# Reading the interface between a nanobody and HigB

The target is the mRNA interferase HigB from Endozoicomonas.

Target sequence: MHIIAKKKFVEATQKHPRYADAIMETYQVLSKGSFTDTHVLQRIFKSLERFRYDKDAYIIDISGNHMRLIGIFYFKSQKVFIKHIVDHKEYDQIIKRCRKGGKL

Starting nanobody, numbered sequentially rather than by an antibody scheme: QVQLQESGGGLVQAGGSLRLSCAASGRDFSDFTIGWFRQAPGKEREFVAAINLKVGVTKYVDSVKGRFTISRDNSKNTVYLEMNSLKPEDTAVYYCGALEGFPSGISNPEIYEYWGQGTQVTVSS

Predicted structure:
Amino acid sequence: MHIIAKKKFVEATQKHPRYADAIMETYQVLSKGSFTDTHVLQRIFKSLERFRYDKDAYIIDISGNHMRLIGIFYFKSQKVFIKHIVDHKEYDQIIKRCRKGGKL
Amino acid sequence: QVQLQESGGGLVQAGGSLRLSCAASGRDFSDFTIGWFRQAPGKEREFVAAINLKVGVTKYVDSVKGRFTISRDNSKNTVYLEMNSLKPEDTAVYYCGALEGFPSGISNPEIYEYWGQGTQVTVSS
């Protein structure tokens, strides 16, 4: 898929160096792969979940539950917009914001 | 019946080369990761290299980087491990394993669903 943007992955590896290999592995799989729908994507990423507060947003766990990627997936155009790559603490803050009608 | 079959093991001198093959059959493996592991006598099975058959992403243990190359031929459902610059420390039984997808922890043998019988690789000094 076309990833917008690789910069989000690079920034996440700098902030979370312990998980850098797992973060960049996720980038490589998304970048090299073609995924026609969520079922095909979930066969590669078993943790795939829909993000409740945005219809095209999905969550992928990185390194178990230590890190989470939130992205907007356009399967027809094979594009993904990376919104966040964060630990569970920052993920909870994002959830709280989105429950109150805040921006993803 | 699901089968993984290794081949290409043998005896070689240090500095030599071998090519291992892992042939997968009995189900659809198109989304699977195929991993090579090795086990020396009295030791636990350790990760060597893996490749995902759908996306072609690879992973290697550091001790084999630059010496071993993992590759795939999806038309034959076969994975190859090209082993160059072999050392006595590479002596082991080599196993291929299969697991669905590309989850975190592909270097952990416990998450693999299917295993082959193994092929002996012996590197003499």

Every structure here is computed, and every outcome comes from comparing predicted interfaces, not from measurement.

## CDR2 and CDR1 against the target's helices

Our first trial is N52V, in CDR2, and it ranks far better than the starting design. Asn52 only grazes target Ile44, and valine only grazes target Val29. The larger change is nearby: binder Phe102 now also rests against target Glu25, Ile44 and Phe45, although binder Val55 leaves target Gly33. A small nonpolar side chain may help the phenyl ring settle into this largely hydrophobic patch. This design becomes the parent, the running best on which we build.

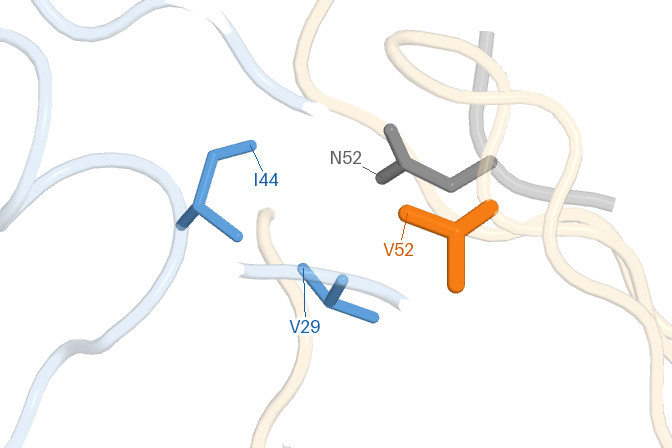
N52V beside target Val29 and Ile44, with the old side chain in gray, the new one in orange and the target's residues in blue. Each close-up shows one of several predicted models, with close polar atoms joined by dashes; the description keeps to bonds found in a majority of the models.

D31E, in CDR1, ranks worse, so we keep the parent. Binder Asp31 forms a salt bridge with target Arg43. Glutamate still touches the arginine but loses the bridge, which binder Asp28 picks up, and binder Lys54 leaves target Phe35. The charge is unchanged, so the shorter side chain probably just places it better.

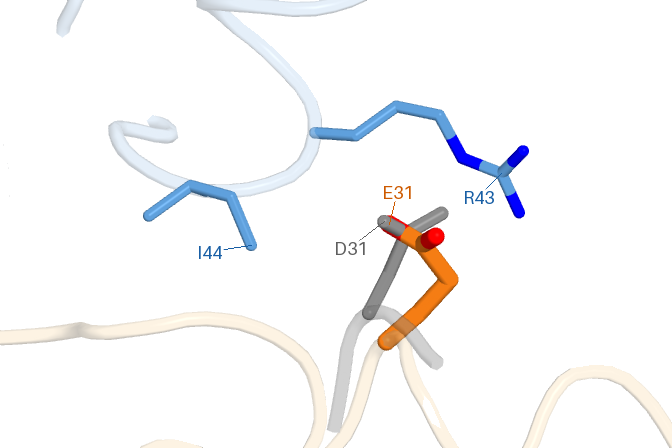
D31E with target Arg43 and Ile44.

## Around target Lys46 and Val29

With E100W and G101E together in CDR3, the design ranks far worse and is dropped. Binder Glu100 makes a salt bridge with target Lys46, whereas tryptophan finds no lasting partner. The new Glu101 touches that lysine without restoring the bridge, and the whole pose shifts. Either losing the charge pair or replacing a flexible glycine could be responsible.

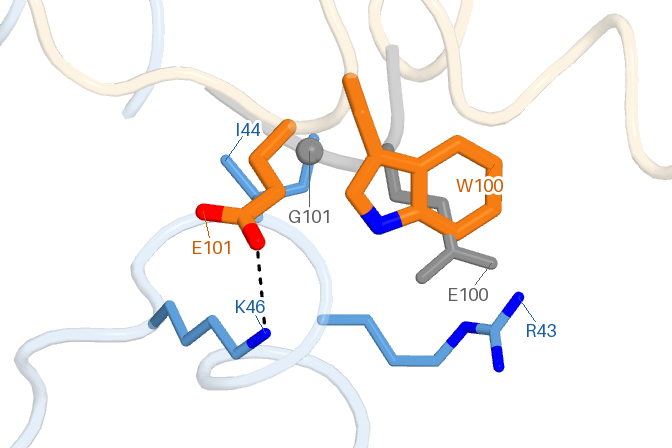
E100W and G101E with target Arg43, Ile44 and Lys46.

Back in CDR2, K54F with V57D ranks far worse, and the parent stands. There, binder Lys54 lies against target Phe35 and Ile44, and Val57 against target Gln28 and Val29. The variant cannot be placed reliably, so we have no new contacts to read. A carboxylate beside a valine is plausibly costly, but we cannot separate the mutations.

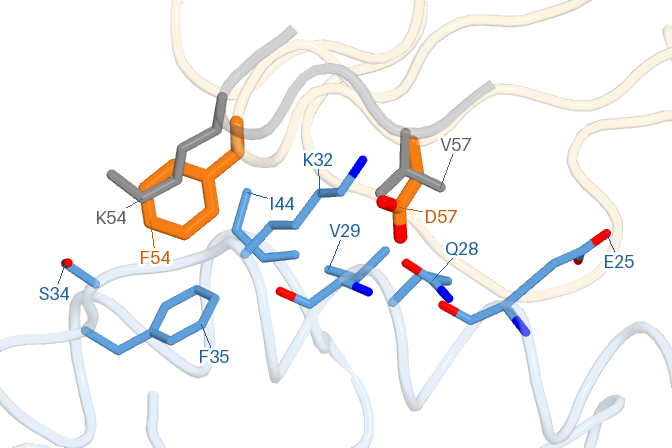
K54F and V57D, laid onto the parent's pose, near target Gln28, Val29, Phe35 and Ile44.

## CDR3 and the face around target Glu25

The next trial pairs I106L with S107A and ranks better. Neither original residue holds a consistent contact. Leu106 now leans on target Glu25 and hydrogen-bonds to it through its own backbone, while Ala107 stays essentially free. In CDR2, Lys59 gains a salt bridge with target Asp21, and Val55 and Val57 reach target Gly33 and Lys32, though a few contacts elsewhere go. Moving the side-chain branch away from the backbone may let CDR3 approach the helix, but the credit belongs to the pair. We carry both forward.

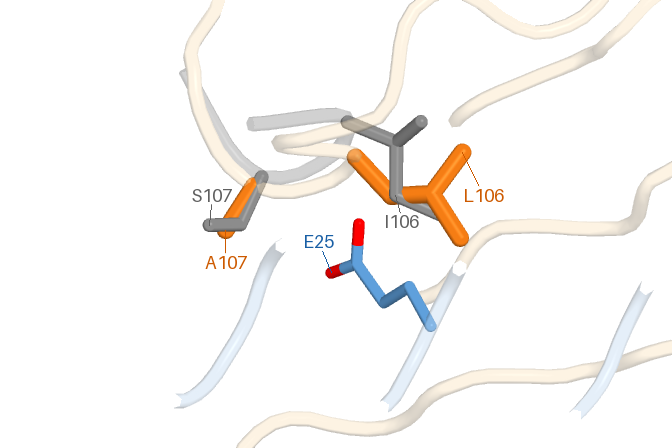
I106L and S107A beside target Glu25, with the old binder laid onto the new pose.

E100Y with A107H ranks far worse than this new parent, and we set it aside. Tyrosine still touches target Lys46 but cannot replace glutamate's salt bridge. Histidine, like the alanine before it, makes no regular contact. The missing charge pair is the visible loss, although extra bulk at binder position 107 may also count.

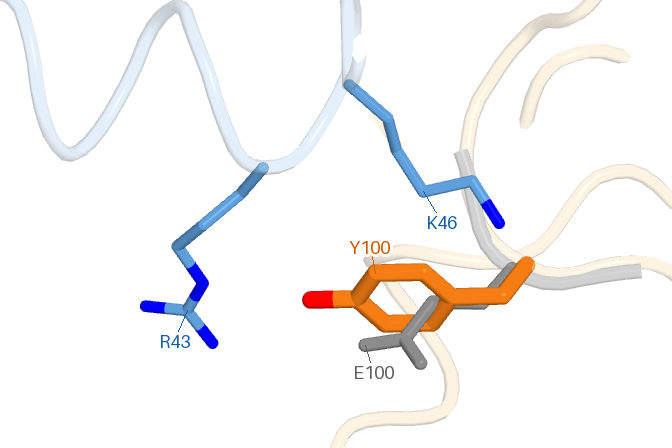
E100Y with target Arg43 and Lys46.

When V57I and K59N go into CDR2, the result ranks far worse, and neither is kept. In the parent, Val57 nestles among target Gln28, Val29 and Lys32, and Lys59 bridges to target Asp21 and Glu25. The variant has no dependable binding position. Asparagine is too short and uncharged to copy lysine's role, which is a likely cause, though isoleucine may also crowd the helix.

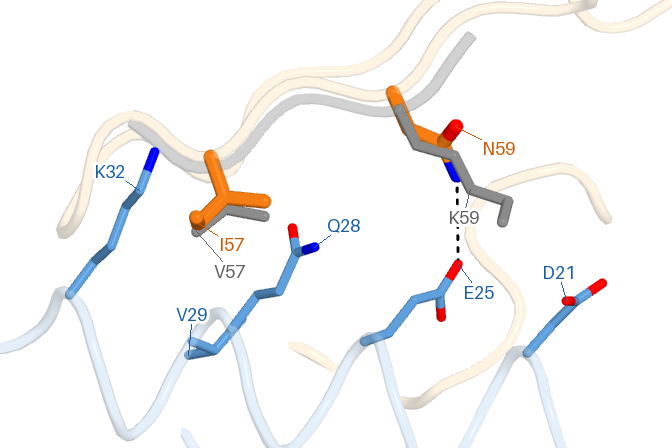
V57I and K59N with target Asp21, Glu25, Gln28, Val29 and Lys32.

V55I together with L106F also ranks far worse and is discarded. Binder Val55 sits against target Val29 and Gly33, and Leu106 against target Glu25. Both mutations keep the hydrophobic character and add volume, yet the prediction no longer settles on a trustworthy arrangement. Perhaps one of these sites has no room to spare, but we cannot say which.

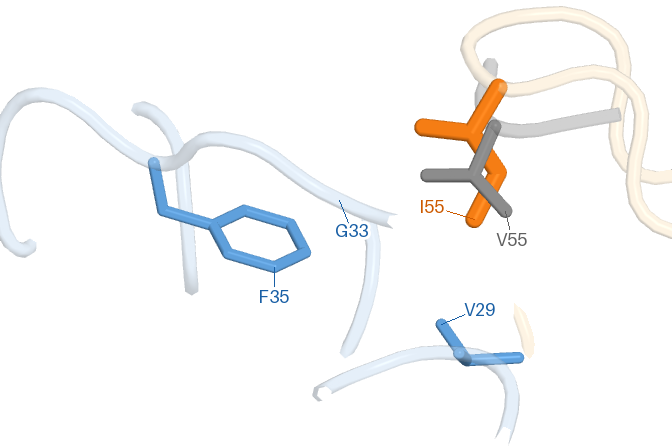
V55I with target Val29, Gly33 and Phe35.

S104F, a single mutation in CDR3, ranks far worse, leaving the parent in place. Serine touches target Ala22 and hydrogen-bonds to the backbone of target Ser63. Phenylalanine touches Ser63 but has no hydroxyl to offer. Binder Gly105 and Leu106 also lose their backbone hydrogen bonds to target Glu25, which suggests that the ring pushes this stretch of loop out of position.

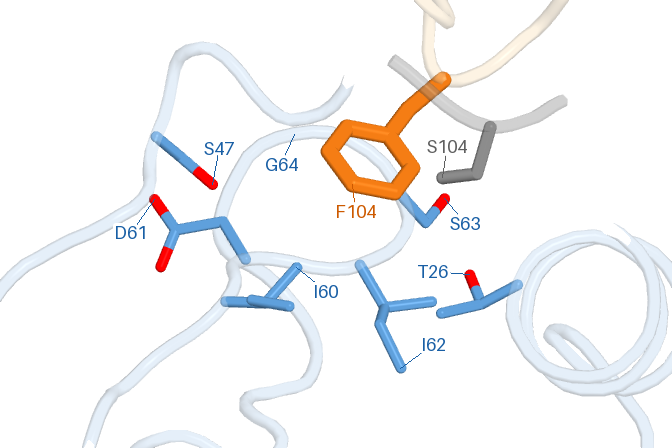
S104F with target Thr26, Ile62, Ser63 and Gly64.

## Binder positions 100 and 102, and the rest of CDR3

E100D ranks better. Aspartate keeps both the contact and the salt bridge that glutamate makes with target Lys46, and over in CDR2, Gly56 gains a backbone hydrogen bond to target Lys32. The shorter side chain may hold the same charge pair with less freedom, or let the nanobody seat a little differently. This is now the parent.

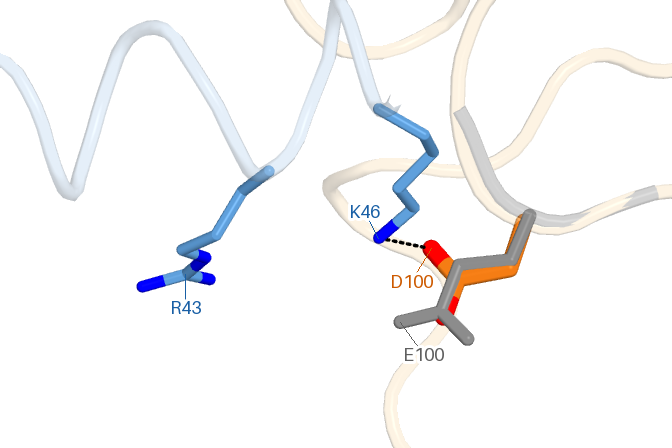
E100D with target Arg43 and Lys46.

Combining D100T with F102L gives a design that ranks far worse, so we stay with the parent. Threonine offers target Lys46 a hydrogen bond in place of a salt bridge. Leucine keeps Phe102's backbone hydrogen bond with target Ile44 and its contacts with target Val29 and Phe45, but no longer reaches Glu25 or Thr26. The variant gives up both charge and covered surface, and each may contribute.

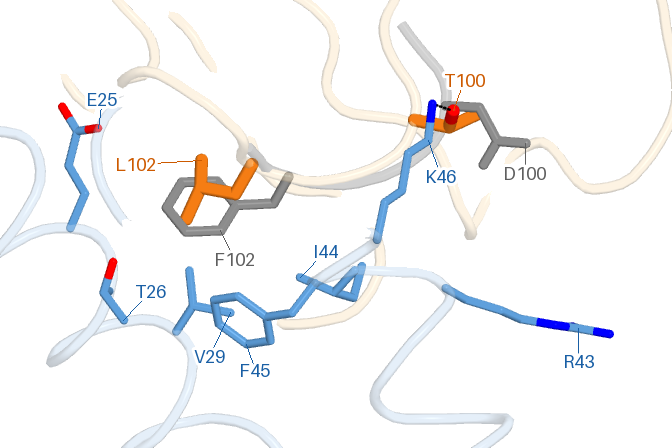
D100T and F102L with target Glu25, Thr26, Val29, Ile44, Phe45 and Lys46.

On its own, D100L ranks worse and is not adopted. Leucine still lies along target Lys46, but the salt bridge is gone, and binder Asp31 slips off target Ile44. With only one residue changed, this is our cleanest sign that touching the lysine is not enough and that the negative charge matters.

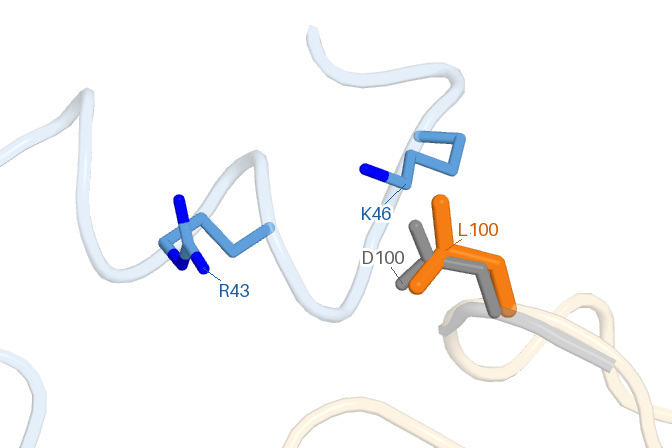
D100L with target Arg43 and Lys46.

Further along CDR3, E110G ranks about the same, and the parent is retained. Neither glutamate nor glycine engages the target. Removing an acid here makes no clear difference, so the value of the one at binder position 100 seems to come from its specific partner rather than from overall charge.

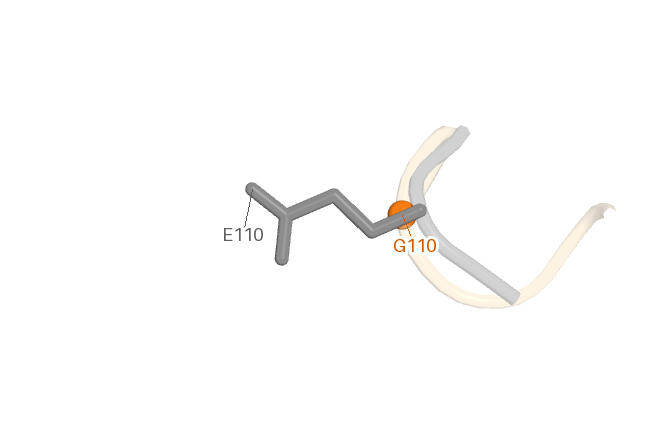
E110G, with no target residue close enough to be drawn.

G101L with F102L ranks far worse, and we drop both. Binder Gly101 brushes target Arg43, Ile44 and Lys46, and leucine adds no firm contact there. Meanwhile Leu102 merely skims target Ile44, losing the backbone hydrogen bond and all of the phenylalanine's close packing. Leu102 keeps that bond when paired with Thr100, so replacing the glycine probably distorts the loop.

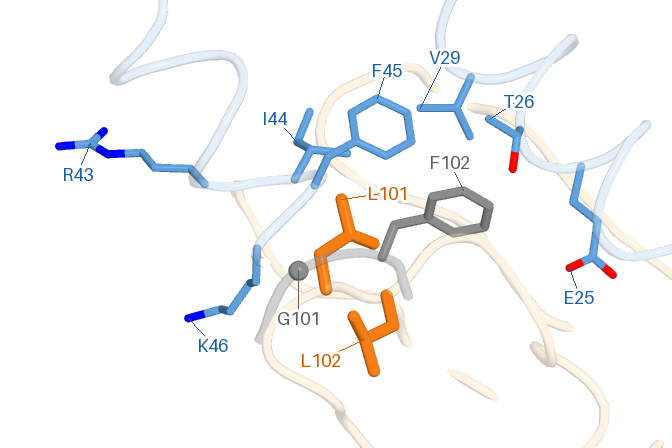
G101L and F102L with target Val29, Arg43, Ile44, Phe45 and Lys46.

The pair V55I and F102M ranks far worse too, and the parent is unchanged. Isoleucine moves off target Val29 to touch Lys32, Gly33 and Phe35. Methionine preserves the backbone bond to target Ile44 and still reaches Glu25 and Val29, but misses Thr26 and Phe45. A flexible chain may fill this site less well than a flat ring, though the isoleucine could share the blame.

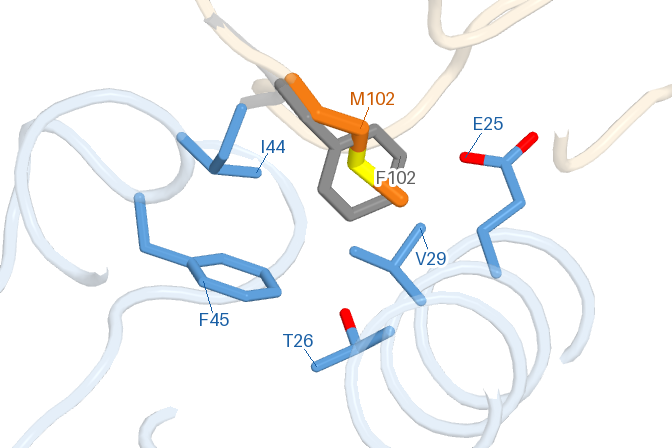
F102M with target Glu25, Thr26, Val29, Ile44 and Phe45.

For P109E the ranking is essentially level, so we keep proline. Neither residue has a persistent contact with the target. Like its neighbor at 110, this binder position seems to lie outside the interface, where even a large chemical change matters little.

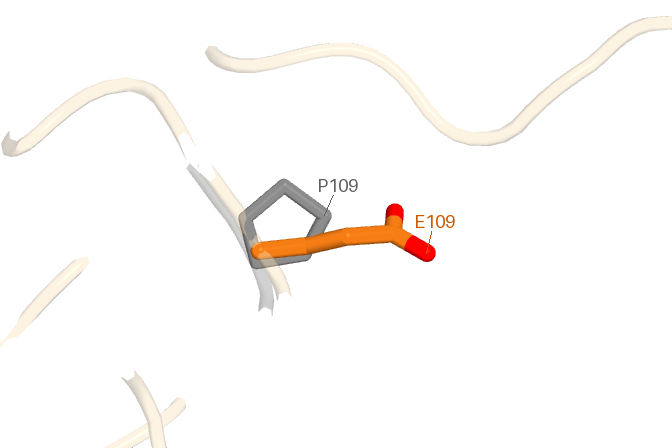
P109E, with no target residue near enough to appear.

A107Y ranks far worse and goes no further. Binder Ala107 only just reaches target Glu25, and tyrosine makes no stable contact, so direct contacts explain little. The neighbors do move: binder Phe102 leaves target Thr26, and Ser104 slides from target Ala22 toward Ser63 and Gly64. A bulky residue here probably reshapes CDR3, which would also fit the earlier trial containing A107H.

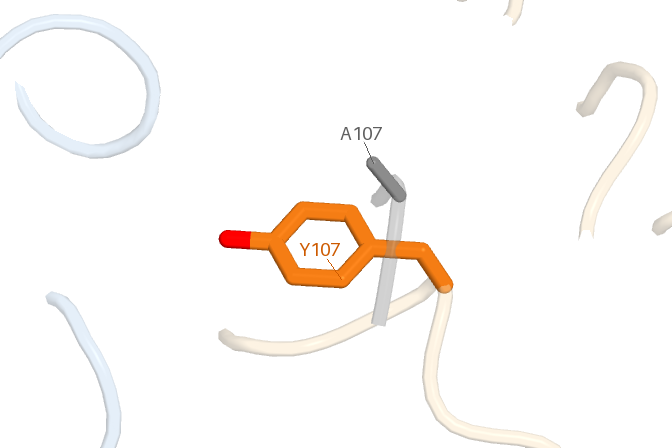
A107Y, with no target residue within drawing range.

T58P with F102L ranks far worse, and the parent stays. In CDR2, proline loses threonine's slight contact with target Gln28, and neighboring Lys59 loses its bridge to target Asp21. Leu102 keeps target Val29, Phe45 and the backbone bond to Ile44, but again misses Glu25 and Thr26. Proline may disturb the local backbone while leucine underfills its site, and the two effects remain entangled.

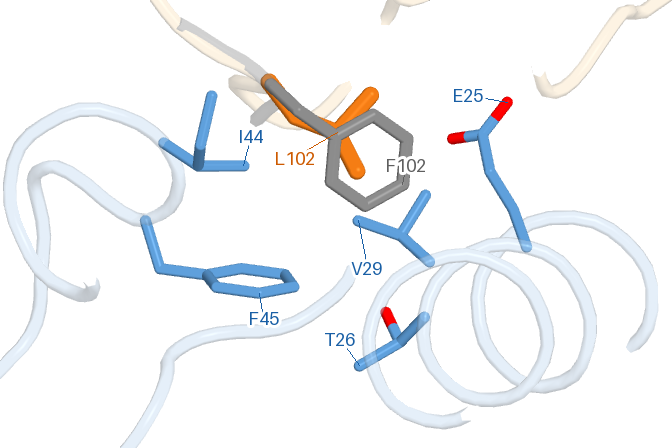
F102L with target Glu25, Thr26, Val29, Ile44 and Phe45.

## The whole interface

The best design overall carries N52V, E100D, I106L and S107A. It ranks far better than the start, and its interface is predicted with confidence.

Final sequence: QVQLQESGGGLVQAGGSLRLSCAASGRDFSDFTIGWFRQAPGKEREFVAAIVLKVGVTKYVDSVKGRFTISRDNSKNTVYLEMNSLKPEDTAVYYCGALDGFPSGLANPEIYEYWGQGTQVTVSS

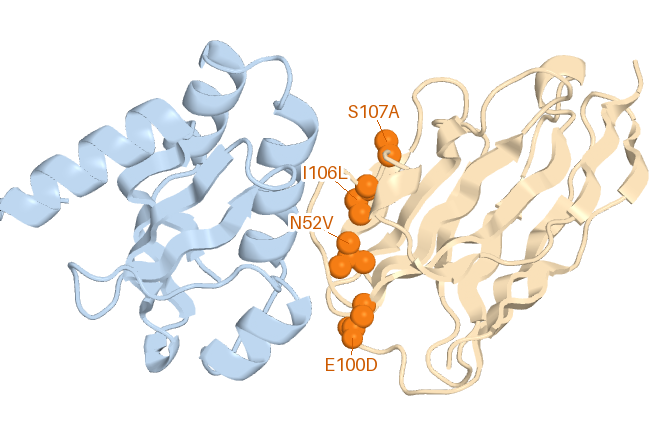
The final complex, with the target in pale blue, the binder in pale orange and the side chains that differ from the start as orange spheres.

So what does this target want? At the center, the predictions favor Phe102 of the binder, spread across target Glu25, Thr26, Val29 and Phe45, with its backbone bonded to Ile44. Every variant replacing it ranks far worse, though each carries a second mutation. Nearby, the favored designs have compact hydrophobic residues: Val52, Val55 and Val57 around target Val29.

Around that core, the predictions favor well-placed opposite charges. Binder Asp31 meets target Arg43, Asp100 meets target Lys46, and Lys59 meets target Asp21 and Glu25. At both acidic positions, aspartate ranks better than glutamate.

Along CDR3, they favor a small hydrogen-bonding Ser104 and the Leu106–Ala107 pair, which leave the backbone of Gly105 and Leu106 within reach of target Glu25. Binder positions 109 and 110 tolerate the changes tried. The predictions argue against removing the charge at 100, putting aromatic bulk at 104 or 107 and, less directly, replacing Gly101 or Lys59.